# Nanobody variants against a serine protease gd N-terminal domain-containing protein

The target is a serine protease gd N-terminal domain-containing protein from the gambiae species complex.

Target sequence: MDNNTKQPFGYVKLQGLRAYQAITLQIDMRIAAIVRKNNVGSISLYKSTSQTVRDIKKNKPAWYRVNFPYKNILPSVVAIRVNGRTICAGRRASNTESSISLQHTIYPSV

Starting nanobody, numbered sequentially along the chain like the target: EVQLVESGGGLVQPGGSLRLSCAASGRTFSIKKMAWFRQAPGQEREFVAGIIIVIEFTLYADSVRGRFTNSRDNSKNTLYLQMNSLRAEDTAVYYCAAAVGRDGFDLTDSSDYDYWGQGTLVTVSS

Predicted complex (target, then binder):
Amino acid sequence: MDNNTKQPFGYVKLQGLRAYQAITLQIDMRIAAIVRKNNVGSISLYKSTSQTVRDIKKNKPAWYRVNFPYKNILPSVVAIRVNGRTICAGRRASNTESSISLQHTIYPSV
Amino acid sequence: EVQLVESGGGLVQPGGSLRLSCAASGRTFSIKKMAWFRQAPGQEREFVAGIIIVIEFTLYADSVRGRFTNSRDNSKNTLYLQMNSLRAEDTAVYYCAAAVGRDGFDLTDSSDYDYWGQGTLVTVSS
């Protein structure tokens, strides 16, 4: 995972993916803090893109690292989508929270 | 109906390790998220670590990040909490919680969880 106790806050494991099309993971979150555009967090792969695609072709999961912008304030995950399909969804209406949307796309070689 | 049973608590010295288990039984296919919470004497219950089951998305409290690892055994419906580099402030009763609804992506809100175990005591003392 990470060599520093203050590094990435979460990870995601996706199974059952198919490598013949692009794979977009989107995580929508809310956080009780003011978030500047240049510090919203990130999603990255645990392995290289090519290794992840090879794993998917062998029916193995894709692993992602998820970094959050405020390490001492925990975000609420509102929705998780893969290729536009909602995997998990919830509604939390609050005008005191900032919205964060993170995404990552795998582009398989062909 | 879901039942949760925690185990693995005990007495350990600072810097030591423990592995907690939460065995789920009953209608386990309906569980959407699980979490560990802890409560020290005189304090409110606090979130430790949680997981959204369908994609194994894991979130940790800042106080335990890098020291604790949440994992799940798919075949046994068991959630594990590996606790390393334990400190005196980790002393608490640790509770496993589960939710069955579609809403409630706030892993950290104890009110979002429908089922709770009875807890397992972890004492970190020299």
């Amino acid at each position: 995972m990470d060599n520093n106790t203050k590094q990435p806050f979460g990870y995601v494991k996706l199974q059952g993916l198919r490598a013949y099309q692009a794979i977009t993971l989107q995580i929508d979150m809310r956080i009780a803090a003011i978030v500047r555009k240049n510090n919203v967090g990130s999603i990255s792969l645990y392995k290289s893109t090519s290794q992840t695609v090879r794993d998917i072709k062998k029916n193995k999961p894709a692993w992602y690292r998820v970094n959050f912008p405020y390490k001492n304030i925990l975000p609420s995950v509102v929705a998780i989508r893969v290729n536009g399909r909602t995997i998990c969804a919830g509604r939390r209406a609050s005008n005191t929270e900032s919205s964060i949307s993170l995404q990552h796309t795998i582009y398989p070689s062909v | 109906e879901v039942q949760l049973v925690e185990s693995g608590g005990g007495l350990v010295q600072p810097g030591g390790s423990l592995r907690l288990s939460c065995a789920a039984s009953g209608r386990t296919f309906s569980i959407k998220k699980m979490a560990w919470f802890r409560q020290a004497p005189g304090q409110e219950r606090e979130f430790v670590a949680g997981i959204i089951i369908v994609i194994e998305f894991t979130l940790y409290a800042d106080s335990v990040r890098g020291r604790f690892t949440n994992s799940r055994d798919n075949s046994k419906n068991t959630l594990y909490l590996q606790m390393n580099s334990l400190r005196a402030e980790d002393t608490a009763v640790y509770y496993c919680a589960a939710a069955v609804g579609r809403d409630g992506f706030d892993l950290t809100d104890s009110s979002d969880y429908d089922y709770w175990g009875q807890g397992t005591l972890v004492t970190v003392s020299s």

The structures are computed models, and every effect on binding reported here comes from a computed interface score, not from an experiment.

1. The first variant carries one edit in CDR2 of the binder, F57I. It comes out behind the parent, here the starting design, in the prediction. Neither F57 nor I57 can be given contacts, because the model does not settle on a reliable placement of the binder in either case. Isoleucine is still hydrophobic but lacks the aromatic ring, and that loss may be what costs the variant. The starting design remains the parent.

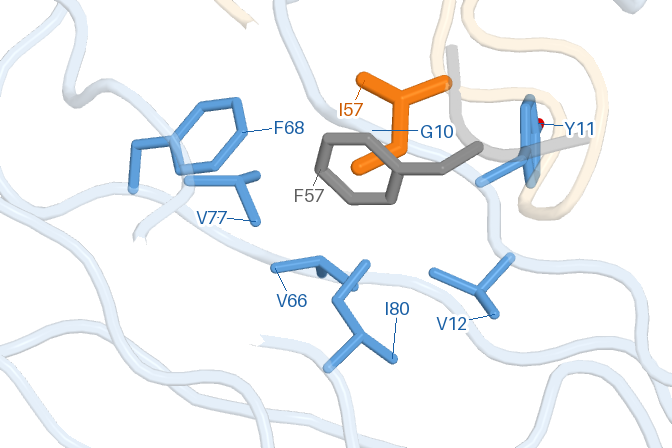
Close-up of F57I, with the old side chain in gray, the new one in orange and target residues G10, Y11, V12, V66, F68, V77 and I80 in blue. The close-ups each come from a single predicted structure, whose polar contacts are dashed; only those that persist from model to model count as bonds in the text.

2. Two edits arrive together in the next variant: L59N in CDR2 and F105W in CDR3. The pair is predicted to weaken binding. Again there is no trustworthy pose before or after, so no contact explains the result. L59N replaces a greasy side chain with a polar one, while F105W keeps an aromatic ring but makes it bulkier. Either could be responsible, and this variant cannot separate them. The parent is unchanged.

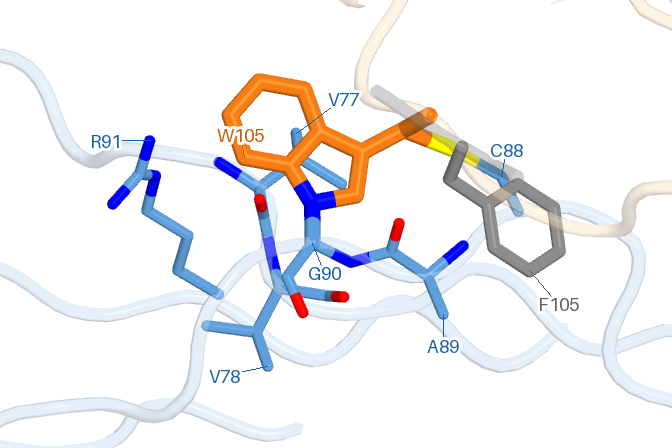
Close-up of F105W, with the old binder laid onto the new pose, near target residues V77, V78, C88, A89, G90 and R91.

3. I55F, also in CDR2, swaps a branched aliphatic side chain for a larger aromatic one. In the prediction this variant falls behind the parent, which therefore stays in place. Both versions lack a dependable pose, so the contacts are silent on the cause. Since both residues are hydrophobic, the added bulk of phenylalanine is a more likely problem than polarity, though this is only an inference.

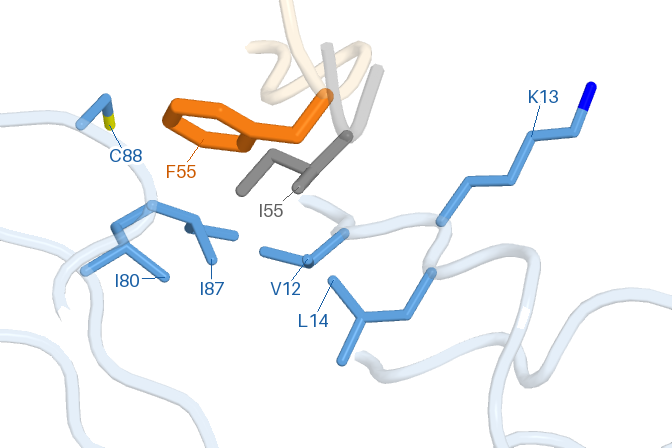
Close-up of I55F near target residues V12, K13, L14, I80, I87 and C88.

4. The edit L59M returns to position 59 of the binder, exchanging one hydrophobic residue for another. It comes out far ahead of the parent in the prediction and becomes the new parent. The model now places the binder with confidence, and M59 lies against the target's F68, L74 and P75, a nonpolar patch. Methionine is longer and more flexible than leucine, which may help it to settle there. With no reliable pose for L59, the old and new contacts cannot be compared directly.

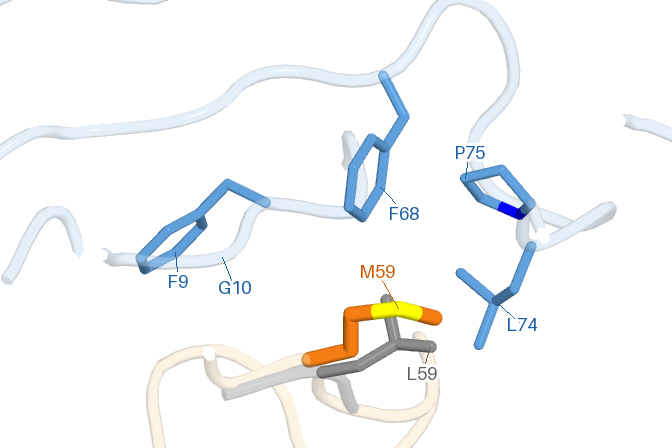
Close-up of L59M near target residues F9, G10, F68, L74 and P75.

5. E56D shortens an acidic CDR2 side chain by one carbon and keeps its negative charge. This variant is predicted to weaken binding severely. In the parent, E56 rests against the target's K13 and forms a salt bridge with it. With D56, the confident placement is gone. The charge is the same, so the likelier fault is reach: aspartate may be too short to meet K13 in the same way. The parent keeps E56.

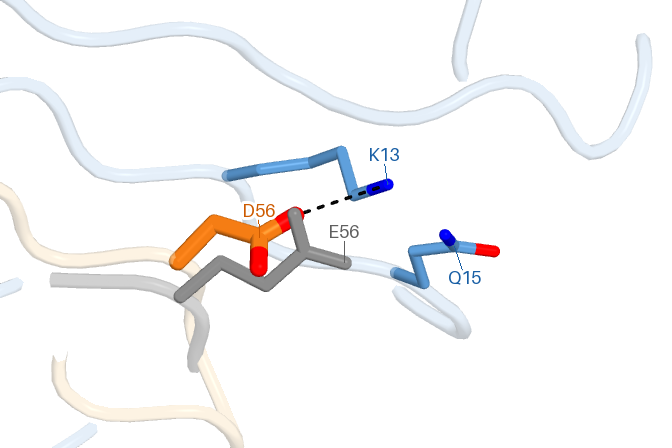
Close-up of E56D near target residues K13 and Q15.

6. M59E puts a negative charge at the position changed two variants earlier. It drops far behind the parent in the prediction. M59 sits against F68, L74 and P75 of the target, whereas E59 has no reliable pose at all. The inference is simple: a charged carboxylate is poorly suited to a nonpolar patch that offers it no opposite charge. M59 stays in the parent.

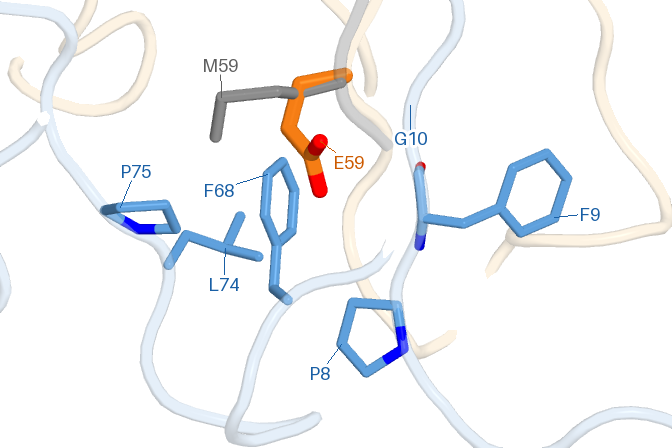
Close-up of M59E, with the variant laid onto the earlier design's pose, near target residues P8, F9, G10, F68, L74 and P75.

7. Two neighboring CDR3 edits are made at once, G104Q and F105Y. Together they are predicted to strengthen binding, and both are carried into the new parent. Residue 104 makes no lasting contact with the target before or after. At 105, phenylalanine pairs backbone to backbone with V77 and touches G90; tyrosine instead lies against V77, C88 and A89. Elsewhere, the backbone hydrogen bond between I55 and K13 drops out. Broader packing by an aromatic residue that also carries a hydroxyl may explain the gain, but a contribution from Q104 cannot be excluded.

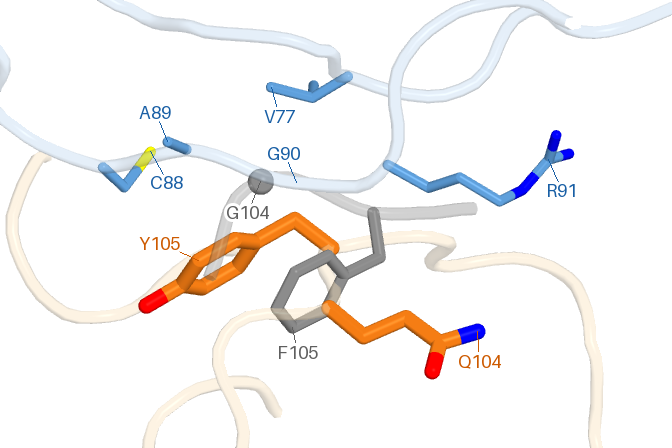
Close-up of F105Y and G104Q near target residues V77, C88, A89, G90 and R91.

8. M59L restores the leucine of the starting design, now in the improved background. The variant comes out behind the parent in the prediction, so methionine is kept. Both side chains touch the target's F68. Away from the edit, F57 loses its contact with I27 while R65 gains one with Q7. Both residues are hydrophobic, so the difference probably lies in shape, with the longer methionine fitting this patch better. That agrees with the earlier gain from L59M.

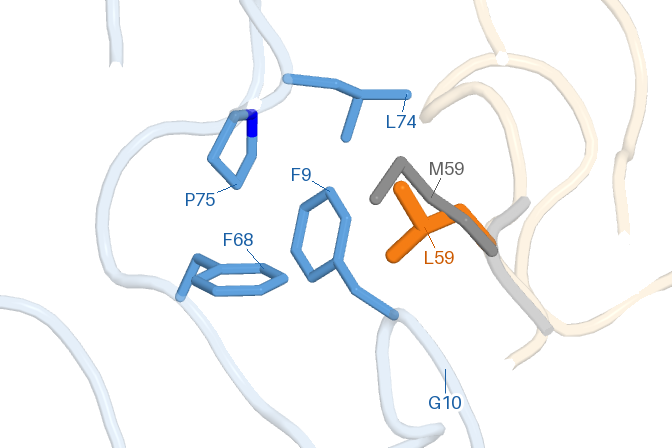
Close-up of M59L near target residues F9, G10, F68, L74 and P75.

9. Here V54T and E56N, both in CDR2, are tested as a pair. The prediction puts this variant far behind the parent, which is retained. V54 had been lying against I87 and C88 of the target, and E56 had its salt bridge with K13; neither replacement has a reliable pose. Threonine brings a polar hydroxyl to a nonpolar contact, and asparagine gives up the negative charge. Both changes plausibly hurt, but their shares are unknown.

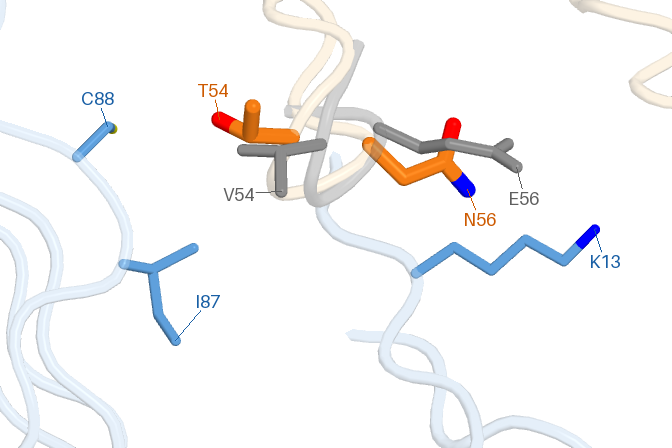
Close-up of E56N and V54T, with the variant laid onto the earlier design's pose, near target residues K13, I87 and C88.

10. E56A trims the same glutamate down to a methyl group. Binding is predicted to weaken, though less drastically than with E56D, and the parent stands. A56 still touches K13, but the salt bridge is lost. Other contacts rearrange: the I55 backbone bonds to that of K13, and the R65 side chain reaches the backbones of T5 and K6, while the backbone bond between Y60 and F9 disappears. The missing charge opposite K13 is the simplest explanation, and the new hydrogen bonds evidently do not make up for it.

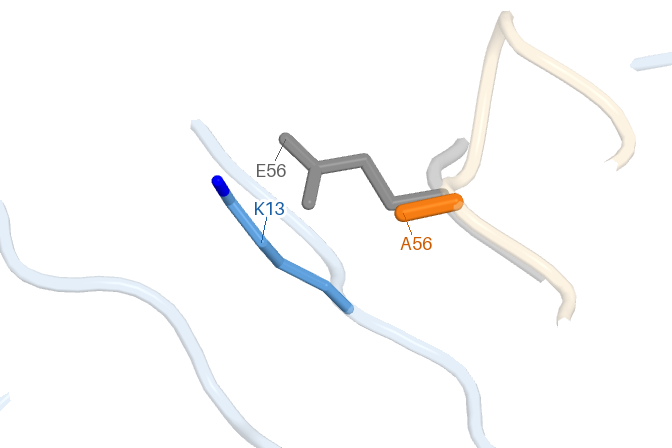
Close-up of E56A near target residue K13.

11. I55D introduces an acid in the middle of CDR2. The variant falls far behind in the prediction, and I55 is kept. In the parent, this isoleucine is surrounded by V12, L14, I80 and I87 of the target, all of them aliphatic. No confident placement survives with D55. A negative charge would have to give up water to sit among such residues, which probably accounts for the loss.

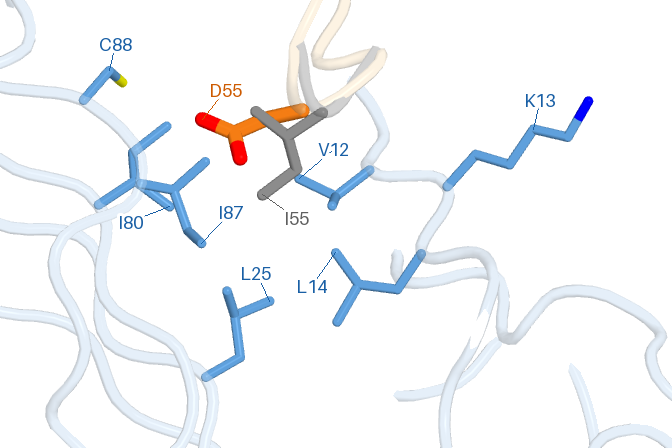
Close-up of I55D, with the variant laid onto the earlier design's pose, near target residues V12, K13, L14, L25, I80, I87 and C88.

12. The edit I53V removes a single carbon from another CDR2 side chain. The prediction shows essentially no change, and the parent is left as it was. Neither I53 nor V53 holds a steady contact with the target. A small, conservative edit away from the interface would be expected to matter little.

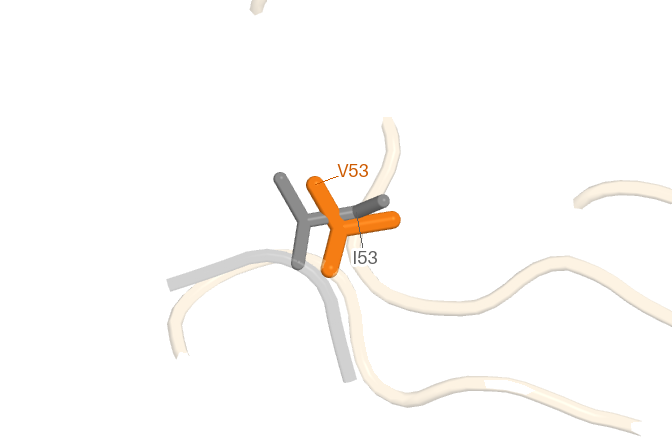
Close-up of I53V, where no target residue is close enough to be drawn.

13. E56R and T58R place two arginines in CDR2. This variant is predicted to weaken binding by a wide margin, so neither edit is kept. E56 pairs with K13 in the parent, and T58 packs beside Y11 while sharing a backbone hydrogen bond with it. With both arginines present, the reliable pose is lost. At 56, a positive charge would now face the positive K13, a likely source of repulsion, but the part played by T58R remains unresolved.

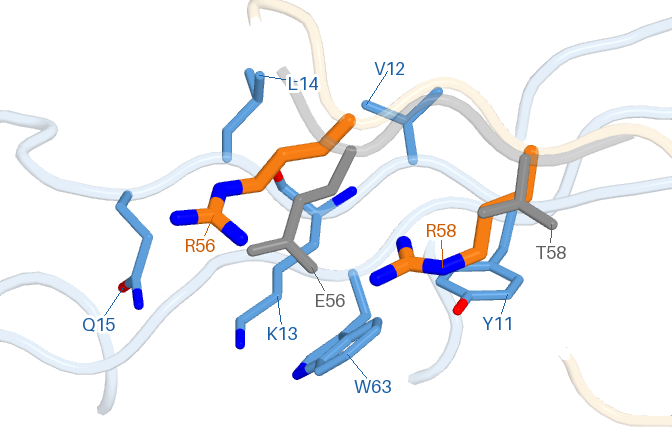
Close-up of E56R and T58R, with the variant laid onto the earlier design's pose, near target residues Y11, V12, K13, L14, Q15 and W63.

14. T58V trades a hydroxyl for a methyl group at nearly constant size. It moves far ahead of the parent in the prediction and takes its place. V58 keeps what T58 had, both the backbone hydrogen bond with Y11 and the packing against it. In addition, E56 now hydrogen-bonds to Y11 and rests against it. A less polar side chain may simply suit the space beside this tyrosine better.

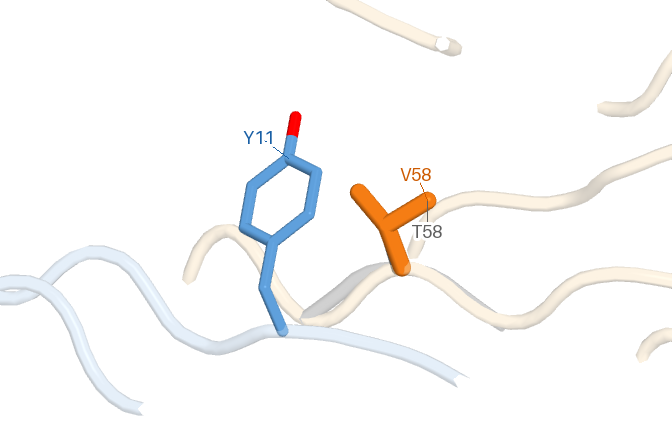
Close-up of T58V near target residue Y11.

15. V54F in CDR2 is combined with D103I in CDR3. The variant comes out far behind the parent in the prediction, and the parent continues unchanged. V54 sits against I87 and C88, while D103 only grazes A89, G90 and R91; after the edits, no pose is reliable. Phenylalanine may be too large for the space valine occupies, but D103I also discards a charge, and the two effects cannot be told apart.

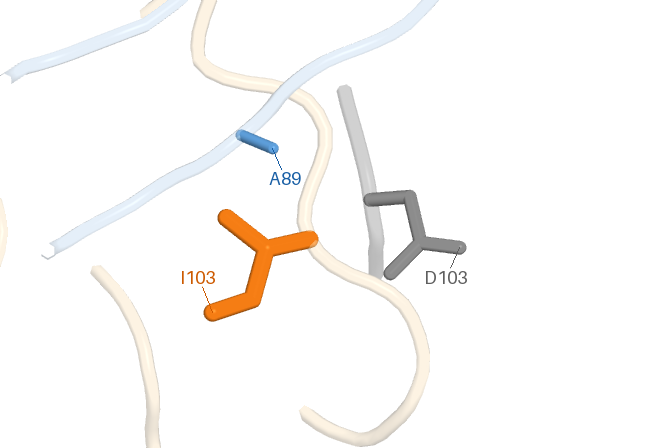
Close-up of D103I near target residue A89.

16. A99G, in CDR3, removes one methyl group. Predicted binding is practically level with the parent, which is kept. Residue 99 has no steady contact with the target in either version, in line with the flat result. The one recorded difference lies elsewhere: Y60 no longer packs against Y11, apparently at little cost.

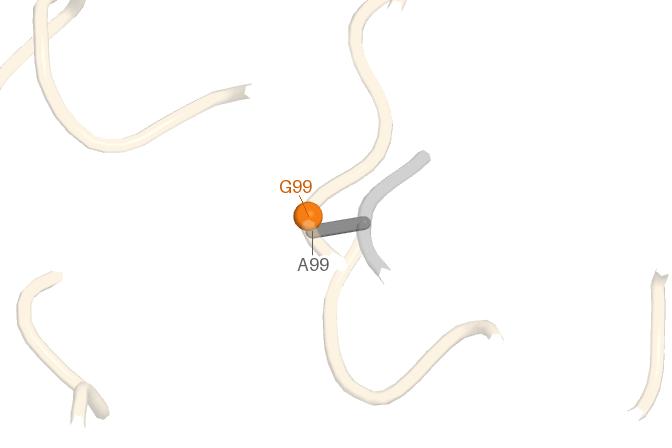
Close-up of A99G, where no target residue is close enough to be drawn.

17. D103G takes away the acidic side chain at the position last seen paired with V54F. On its own, this edit is predicted to weaken binding strongly, and D103 stays. The contacts do not explain so large an effect: both versions only brush A89, G90 and R91. Losing a negative charge near the positive R91 is one possible reason, and it would apply to D103I as well.

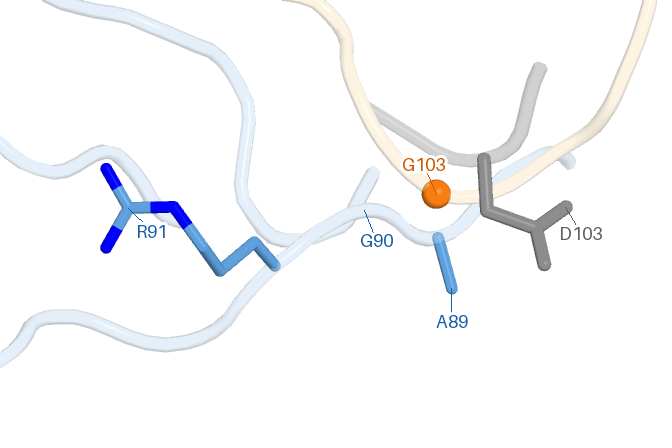
Close-up of D103G near target residues A89, G90 and R91.

18. E56M and Y105L change CDR2 and CDR3 together. The pair lands far behind the parent in the prediction and is not carried forward. E56 had been bonded to Y11 and packed against Y11 and K13, with a backbone bond to K13; Y105 had been bonded through its backbone to V77 and packed against V77, C88, A89 and G90. None of this can be placed confidently afterward. One edit removes a charge and the other an aromatic ring, and the blame cannot be divided.

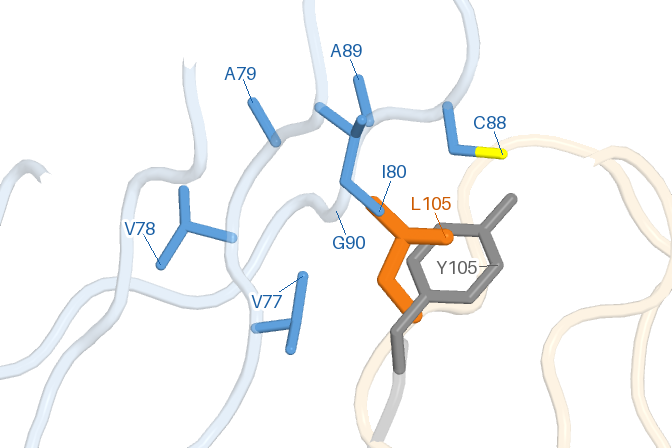
Close-up of Y105L near target residues V77, V78, A79, I80, C88, A89 and G90.

The best design overall is the parent that emerged from variant 14. It differs from the start by T58V, L59M, G104Q and F105Y, and is predicted to bind far more strongly.

Final nanobody: EVQLVESGGGLVQPGGSLRLSCAASGRTFSIKKMAWFRQAPGQEREFVAGIIIVIEFVMYADSVRGRFTNSRDNSKNTLYLQMNSLRAEDTAVYYCAAAVGRDQYDLTDSSDYDYWGQGTLVTVSS

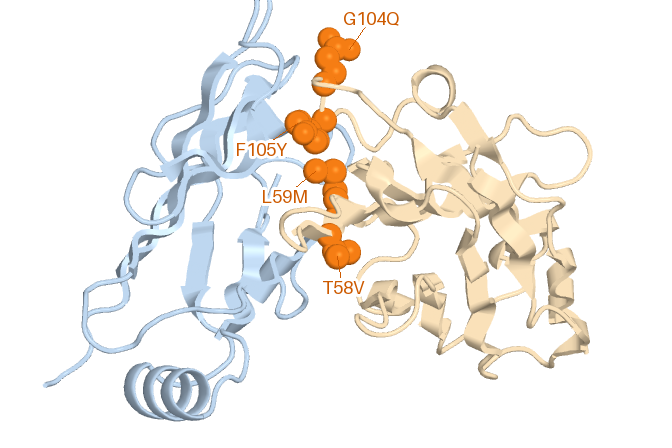
The whole final complex, with the target in pale blue, the binder in pale orange and the side chains that differ from the start as orange spheres.

## What this target wants from a binder

The predictions favor a CDR2 that is mostly hydrophobic. Binder position 55 wants a medium-sized aliphatic residue among V12, L14, I80 and I87; aspartate fares very badly there, and phenylalanine also loses ground. Position 59 favors methionine against F68, L74 and P75, over leucine and especially glutamate. Valine suits position 58 beside Y11. Valine also looks suitable at 54, against I87 and C88, though its replacements were tested only alongside other edits. F57 reaches V12, I27, F68, V77 and I80 in the final model, and isoleucine was a poorer choice in the starting design.

Position 56 is the polar exception. Glutamate is favored near K13 and Y11, and both shortening it to aspartate and trimming it to alanine cost predicted binding. Arginine, asparagine and methionine appeared only in losing pairs.

In CDR3, tyrosine at 105 fits along V77, C88, A89 and G90, with the caveat that it arrived together with Q104. Aspartate at 103 is worth keeping even though its contacts are slight. D106, never varied, forms a salt bridge with R30 and a hydrogen bond to S76, which makes it a sensible residue to preserve.

The main things to avoid are charges facing the nonpolar patches and the loss of acidic residues near the target's basic ones. Positions 53 and 99, which do not touch the target, tolerate small changes but offer little to gain from them.